Q: The target is a bacterial BFN domain-containing protein. Its sequence is: MRILGLIFDPNLNTTVVVLLDPERERVLPIWIGPMEGNAIAIGMEKVATPRPMTHDLMKNFLEQFHVTVSKVVVTDLTDDTFYASVYLGVDGKELALDARPSDAIALAVRMEAPIYCAERVMEAAAELGLLKQRSDFSESEDMKRWLENLNPDDFGKYKM

The starting minibinder is: GMNELIKRIEEKHKNVDAEKAVPVLKFVQVILEDTDPDVEAEETETDDYTFYHLTVRSNVPGRPPRELQVELRIEKN

Predicted structure:
């Protein structure tokens, strides 16, 4: 996966990060907070800041202790919540840490770590994300219109 | 407008990033309830990517104006 884009809506104080799976030609939208979106944008564009932001500080901690980030994975979508794991390399061993997808992505762009998404998340987003985002999102009518205009291939075609 | 921007992106880039940027921009049209919103686009480039920084404004009569900020990162061919 790589980051295709960010949509900031200041009126509703919402942000969407859009991940692209280029091999399967699929996108995954993830609703996040605007501050989290800004942290991703800064890392993605390598914007210089006068002081280290939180995710820059996290990178500095990892580097100071010789910890690598081998990958981040969006692992689950359960009860309208996306889950992610940050995989750390410590003394030749691999550890997984639970993280919000926004924080995992913000760290991945700074560490230049690959971003993966579990197939079950893509499948759940195609089914549950359509209904849940419509019902729980303050822009539910906008979501219906978006879904009506999408090609099914954007969210992973399941035809065999 | 948005439709002109979509054509420009499709013509400039021949990759999956551009192909999937189109549904993202169509999603923006849905959010704004405007099929042809006004777009101010700024392009910047790095060695590996073209960045689009978009200010997208809806000005539909009878509705309050709305504005979105959109950022796209398209890998270079």
């Amino acid at each position: 996966m790589r980051i295709l884009g960010l949509i900031f809506d200041p009126n509703l104080n919402t942000t969407v990060v859009v991940l692209l799976d280029p091999e399967r030609e699929r996108v995954l939208p993830i609703w996040i907070g605007p501050m989290e979106g800004n942290a991703i944008a800064i890392g993605m564009e390598k914007v210089a800041t006068p002081r280290p932001m939180t995710h820059d500080l996290m990178k500095n901690f990892l580097e100071q202790f010789h910890v690598t980030v081998s990958k981040v994975v969006v692992t689950d979508l359960t009860d309208d919540t996306f889950y992610a794991s940050v995989y750390l390399g410590v003394d030749g061993k691999e550890l997984a840490l639970d993280a919000r997808p926004s924080d995992a992505i913000a760290l991945a762009v700074r560490m230049e770590a690959p971003i993966y998404c579990a197939e079950r998340v893509m499948e759940a987003a195609a089914e549950l994300g359509l209904l849940k985002q419509r019902s729980d999102f303050s822009e539910s009518e906008d979501m219906k219109r978006w879904l009506e205009n999408l090609n099914p291939d954007d969210f992973g075609k399941y035809k065999m | 407008g948005m439709n002109e921007l979509i054509k420009r992106i499709e013509e400039k880039h021949k990759n999956v990033d551009a192909e999937k940027a189109v549904p993202v921009l169509k999603f923006v049209q849905v959010i704004l309830e405007d099929t042809d919103p006004d777009v101010e686009a700024e392009e910047t480039e790095t060695d590996d990517y073209t960045f689009y920084h978009l200010t997208v404004r809806s000005n539909v009569p009878g509705r309050p104006p709305r504005e979105l900020q959109v950022e796209l990162r398209i890998e270079k061919n």

A: All structures and shifts in binding described here come from computation, and no measurement has confirmed them.

Q: What comes of changing the binder's lysine 20 to methionine and proline 23 to valine, both in its second helix?

A: Predicted binding is stronger, making this variant the incumbent. Met20 gives up lysine's salt bridge to target Asp154 and a hydrogen bond, but keeps touching target Leu20, Glu25 and Val27 and adds Arg26 and Gln133. Val23 leaves Asp154 for target Lys132, Gln133, Arg134 and Phe137. Broader nonpolar packing probably helps, though neither change is isolated.

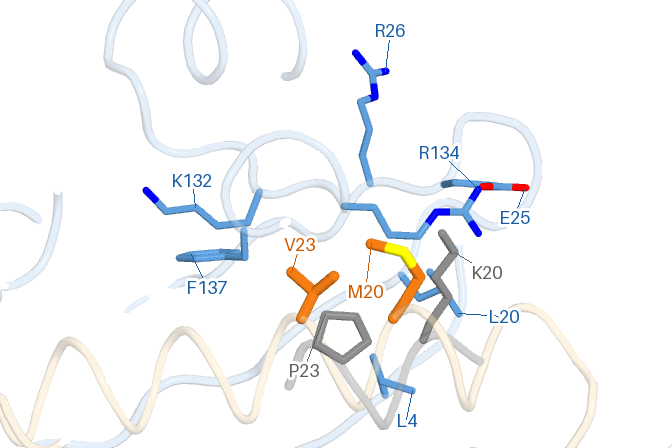
Lysine 20 to methionine and proline 23 to valine near target Leu20, Glu25 and Phe137, with old side chains gray, new ones orange and target residues blue. These views use one predicted model apiece and draw its polar contacts as dashes; some don't hold up in repeat predictions, and the text doesn't count them.

Q: How about valine 24 to tyrosine in that helix, with glutamate 71 to histidine in the third strand?

A: Predicted binding is far weaker, so both are dropped. Val24 only grazes target Leu4, Ile7 and Val18, whereas tyrosine presses on them and hydrogen-bonds to Leu6's backbone. His71 hydrogen-bonds to target Glu45 but trades packing on Met44 for Phe8. The added bonds don't explain the loss; the rings may fit poorly.

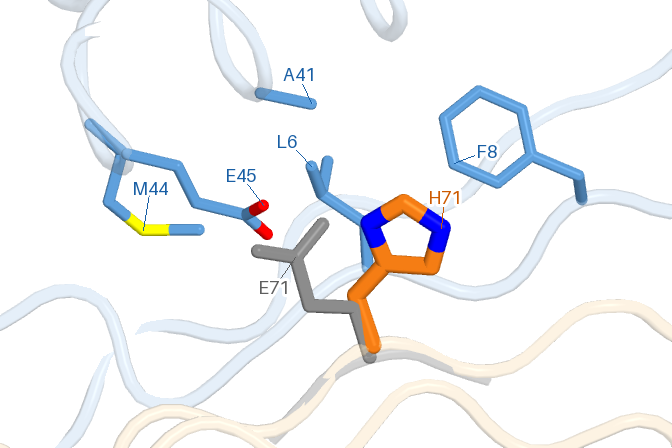
Glutamate 71 to histidine beside target Leu6, Phe8, Met44 and Glu45.

Q: And lysine 26 to arginine, in the second helix, with glutamate 71 to leucine?

A: This pair gives stronger predicted binding and is carried forward. Leu71 keeps the backbone hydrogen bond to target Leu6, removes a negative charge beside Glu45, and extends its packing from Met44 and Glu45 to Leu6 and Ala41. Arg26 stays on target Phe137 but loses a hydrogen bond, so a leucine suited to its largely nonpolar patch seems the likelier contributor.

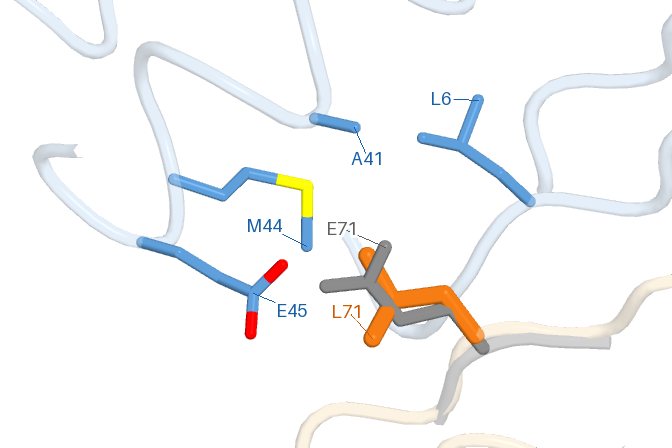
Glutamate 71 to leucine among target Leu6, Ala41, Met44 and Glu45.

Q: What about glutamine 29 to serine in the helix and leucine 68 to tryptophan in the third strand?

A: The incumbent stays, as predicted binding is weaker. Ser29 just brushes target Met143. Trp68 adds target Ile7 to leucine's contact with Asp9, while binder Phe27 and Val28 lose Ile7. The bulky ring may displace its own neighbors.

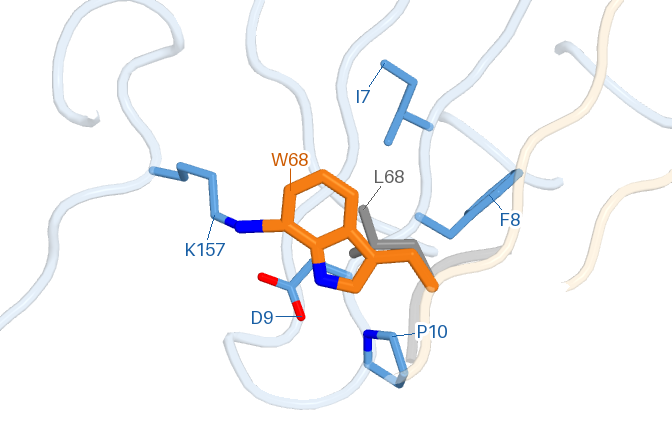
Leucine 68 to tryptophan near target Ile7, Phe8 and Asp9.

Q: Suppose methionine 20 goes to isoleucine, and proline 65, in a loop, to asparagine?

A: Predicted binding becomes much weaker, and neither is kept. Ile20 picks up target Leu4 and Arg134 but loses Glu25, Arg26 and Gln133. Asn65 loses proline's faint contact with target Asn11. A branched side chain may not follow the surface as methionine does, although the loop could also suffer without its rigid proline.

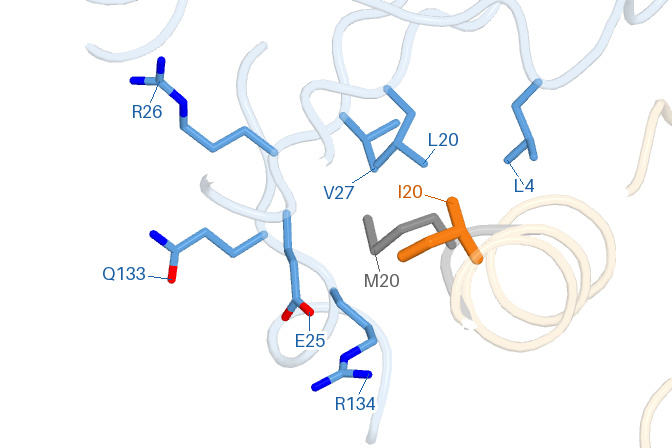
Methionine 20 to isoleucine near target Leu4, Leu20, Glu25 and Val27.

Q: What do valine 70 to isoleucine and glutamate 75 to glutamine do in the third strand?

A: They leave predicted binding about the same, so the incumbent holds. Ile70 rests on target Ile7 as valine does, and position 75 only skims target Arg2, charged or not.

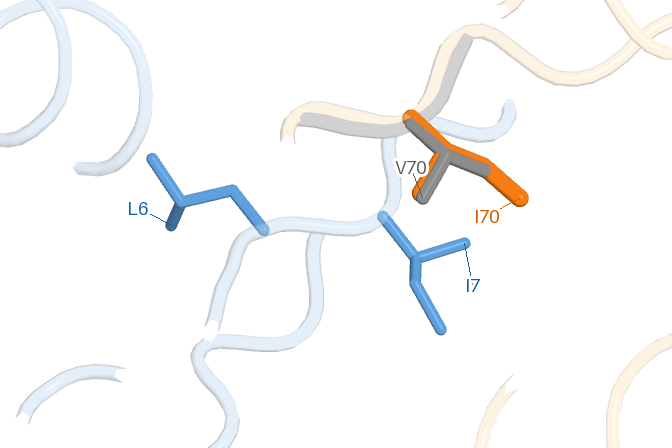
Valine 70 to isoleucine beside target Leu6 and Ile7.

Q: And valine 28 to leucine in the helix, with arginine 66 to tyrosine in the loop?

A: Predicted binding hardly moves, and neither is adopted. Leu28 has a looser hold on target Ile7. Tyr66 replaces the salt bridge to target Asp9 with a hydrogen bond and lies against Asp9 and Asn11, which may compensate for the lost charge.

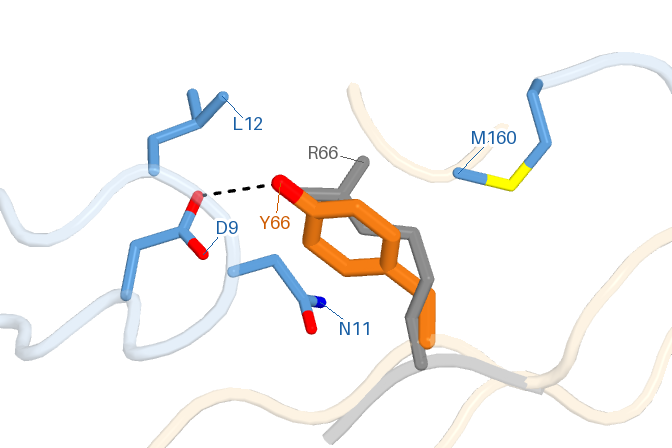
Arginine 66 to tyrosine near target Asp9 and Asn11.

Q: How does the binder fare with phenylalanine 27 to methionine in the helix and threonine 35 to proline in the following loop?

A: Stronger predicted binding makes this the new incumbent. Phe27 sits on target Ile7 and Trp31, while Met27 settles against Pro29, Lys132 and Phe137, perhaps because a flexible chain fits there more easily. Position 35 has no lasting target contact either way, though proline could stiffen the loop.

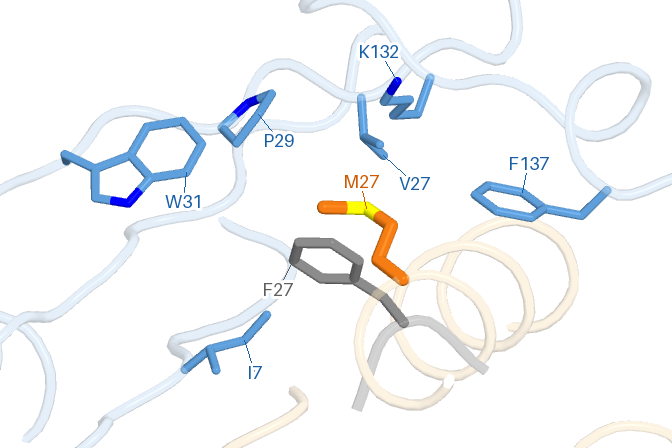
Phenylalanine 27 to methionine among target Ile7, Pro29, Trp31, Lys132 and Phe137.

Q: What if arginine 66 goes to valine, along with valine 70 to isoleucine?

A: Predicted binding is weaker, so the variant is set aside. Val66 loses the salt bridge to target Asp9 and offers nothing instead. Ile70 still touches target Ile7, but binder Val24 loses its packing. Since Ile70 appeared earlier without apparent cost, the missing partner for Asp9 is the likelier cause.

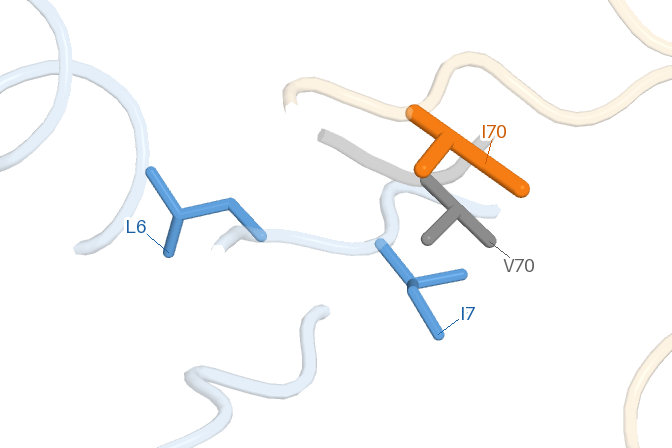
Valine 70 to isoleucine next to target Leu6 and Ile7.

Q: What about valine 16 to isoleucine and glutamine 29 to asparagine, both in the second helix?

A: There is no real shift in predicted binding, and the incumbent remains. Ile16 meets the same target residues, Pro22 and Glu25. The shorter Asn29 scarcely reaches target Met143, a contact that seems to matter little.

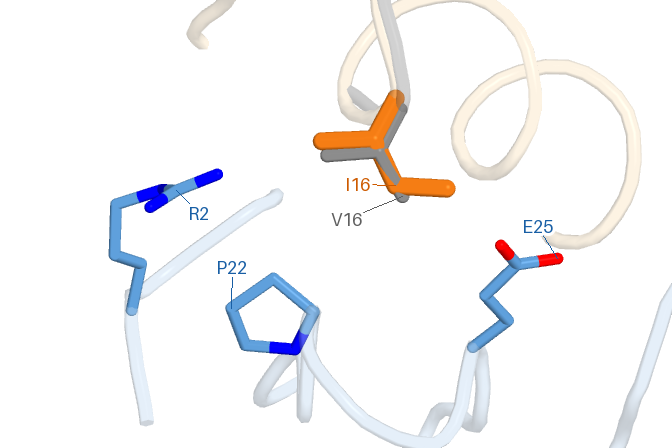
Valine 16 to isoleucine near target Pro22 and Glu25.

Q: And proline 35 to glutamine with glutamate 75 to glutamine?

A: Predicted binding stays level, so neither is retained. Gln35 brushes target Lys144 and Leu147, and Gln75 leans more on target Arg2. Proline appears dispensable, hinting that Met27 supplied the earlier gain.

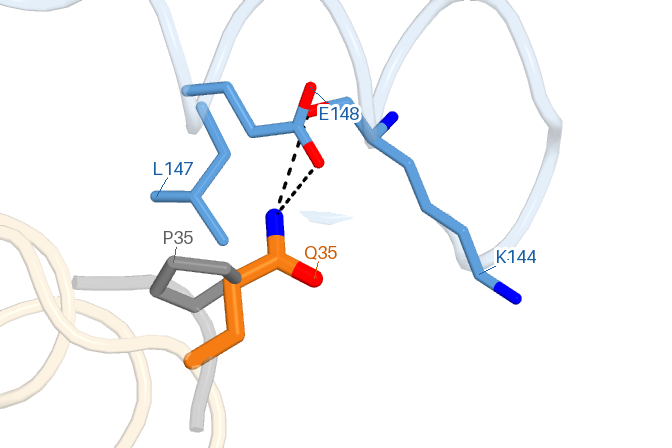
Proline 35 to glutamine near target Lys144 and Leu147.

Q: What follows from glutamine 29 to glutamate, plus histidine 53 to tyrosine in the second strand?

A: The incumbent stands, with predicted binding essentially unchanged. Glu29 eases away from target Met143. Tyr53 preserves histidine's hydrogen bond to target Glu45 and adds packing there, so either ring seems able to serve as donor.

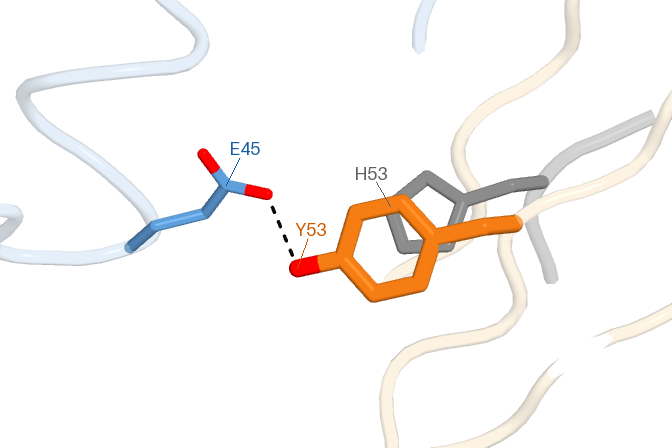
Histidine 53 to tyrosine beside target Glu45.

Q: How about alanine 21 to isoleucine and valine 24 to serine, within the helix?

A: Weaker predicted binding rules out this pair. Ile21 sits more firmly on target Leu4, but Ser24 barely reaches Leu4, Ile7 and Val18, which valine covers in the incumbent. A small polar side chain probably serves that hydrophobic patch poorly.

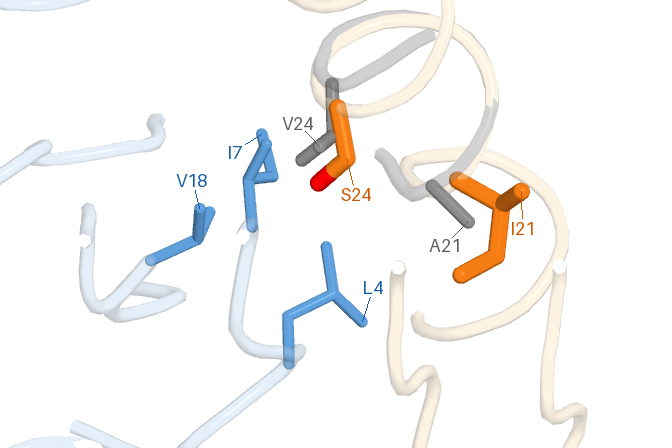
Valine 24 to serine and alanine 21 to isoleucine by target Leu4, Ile7 and Val18.

Q: And methionine 20 to aspartate with valine 70 to tryptophan?

A: Predicted binding is far weaker, and both are discarded. No reliable bound arrangement emerges, so the new contacts are unknown. Aspartate would put a negative charge near target Glu25 and the nonpolar Leu20 and Val27, while tryptophan might crowd target Ile7.

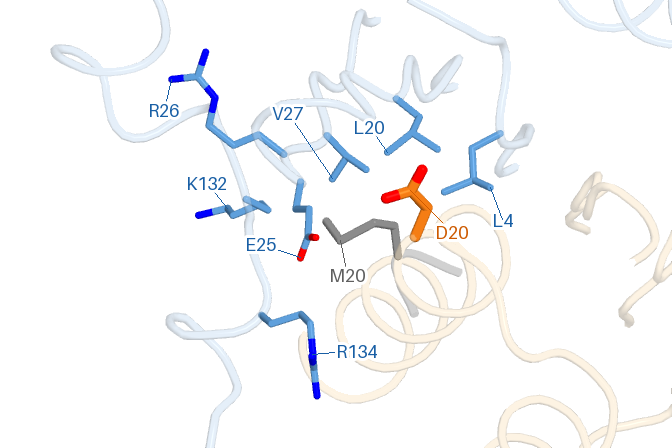
Methionine 20 to aspartate, laid onto the incumbent's pose near target Leu20, Glu25 and Val27.

Q: What about arginine 26 to phenylalanine, with glutamate 67 to lysine in the third strand?

A: Little happens to predicted binding, so the incumbent is kept. Phe26 stays on target Phe137 and swaps Met143 for Arg134, suggesting that a positive charge is optional here. Lys67, like glutamate, only grazes target Asp9, Pro10 and Asn11.

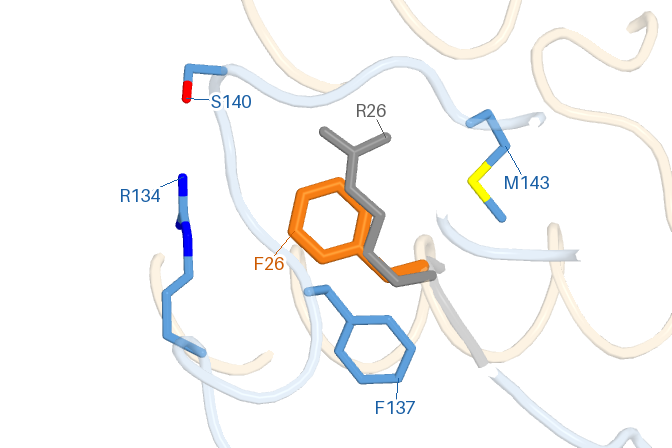
Arginine 26 to phenylalanine near target Arg134, Phe137 and Met143.

Q: And valine 30 to phenylalanine in the helix, with leucine 71 to tyrosine?

A: This makes predicted binding weaker and is not carried forward. Phe30 exchanges light contacts with target Phe137 and Met143 for Leu147. Tyr71 keeps its backbone bond but abandons target Ala41, Met44 and Glu45 for Phe8. Histidine also turned toward Phe8, so rings may not fit leucine's spot.

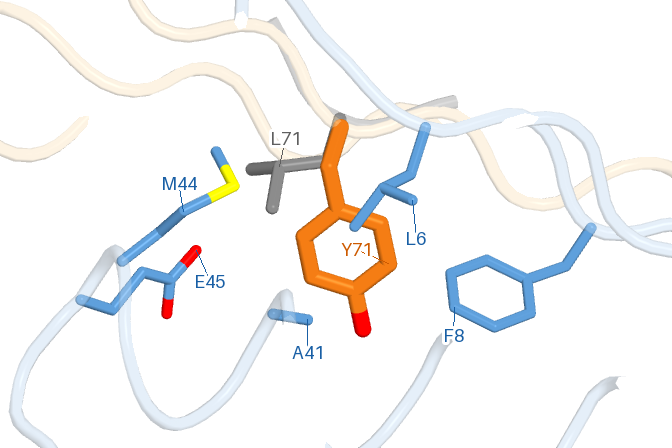
Leucine 71 to tyrosine near target Phe8, Ala41, Met44 and Glu45.

Q: Which design is best overall?

A: The incumbent, carrying Met20, Val23, Arg26, Met27, Pro35 and Leu71, has far stronger predicted binding than the start and a confidently modelled interface. Its sequence is: GMNELIKRIEEKHKNVDAEMAVVVLRMVQVILEDPDPDVEAEETETDDYTFYHLTVRSNVPGRPPRELQVLLRIEKN

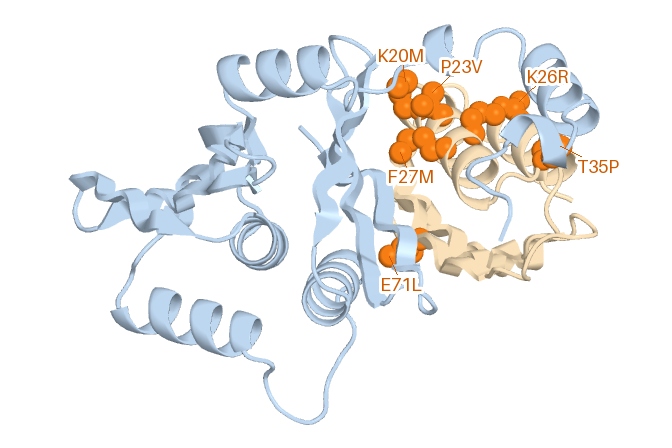
The final complex, target pale blue and binder pale orange, with side chains that differ from the start as orange spheres.

Q: What does this target want from a binder?

A: The predictions favor a strand that pairs with the target's backbone, through binder positions 69, 71 and 73 against target Phe8, Leu6 and Leu4, beside a helix with moderately sized nonpolar side chains. In the helix, that means methionine at 20 over target Leu20 and Val27, valine at 23 and methionine at 27 against Lys132 and Phe137, and valine at 24 on Leu4, Ile7 and Val18. In the strand, it means valine or isoleucine at 70, and leucine at 71 against target Ala41 and Met44. Hydrogen-bond donors suit 53 and 66, facing target Glu45 and Asp9, while 16, 26, 29, 35 and 75 look tolerant.

With the caution that changes came in pairs, the predictions argue against isoleucine or aspartate at 20, tyrosine or serine at 24, valine at 66, tryptophan at 68 or 70, and a ring or negative charge at 71.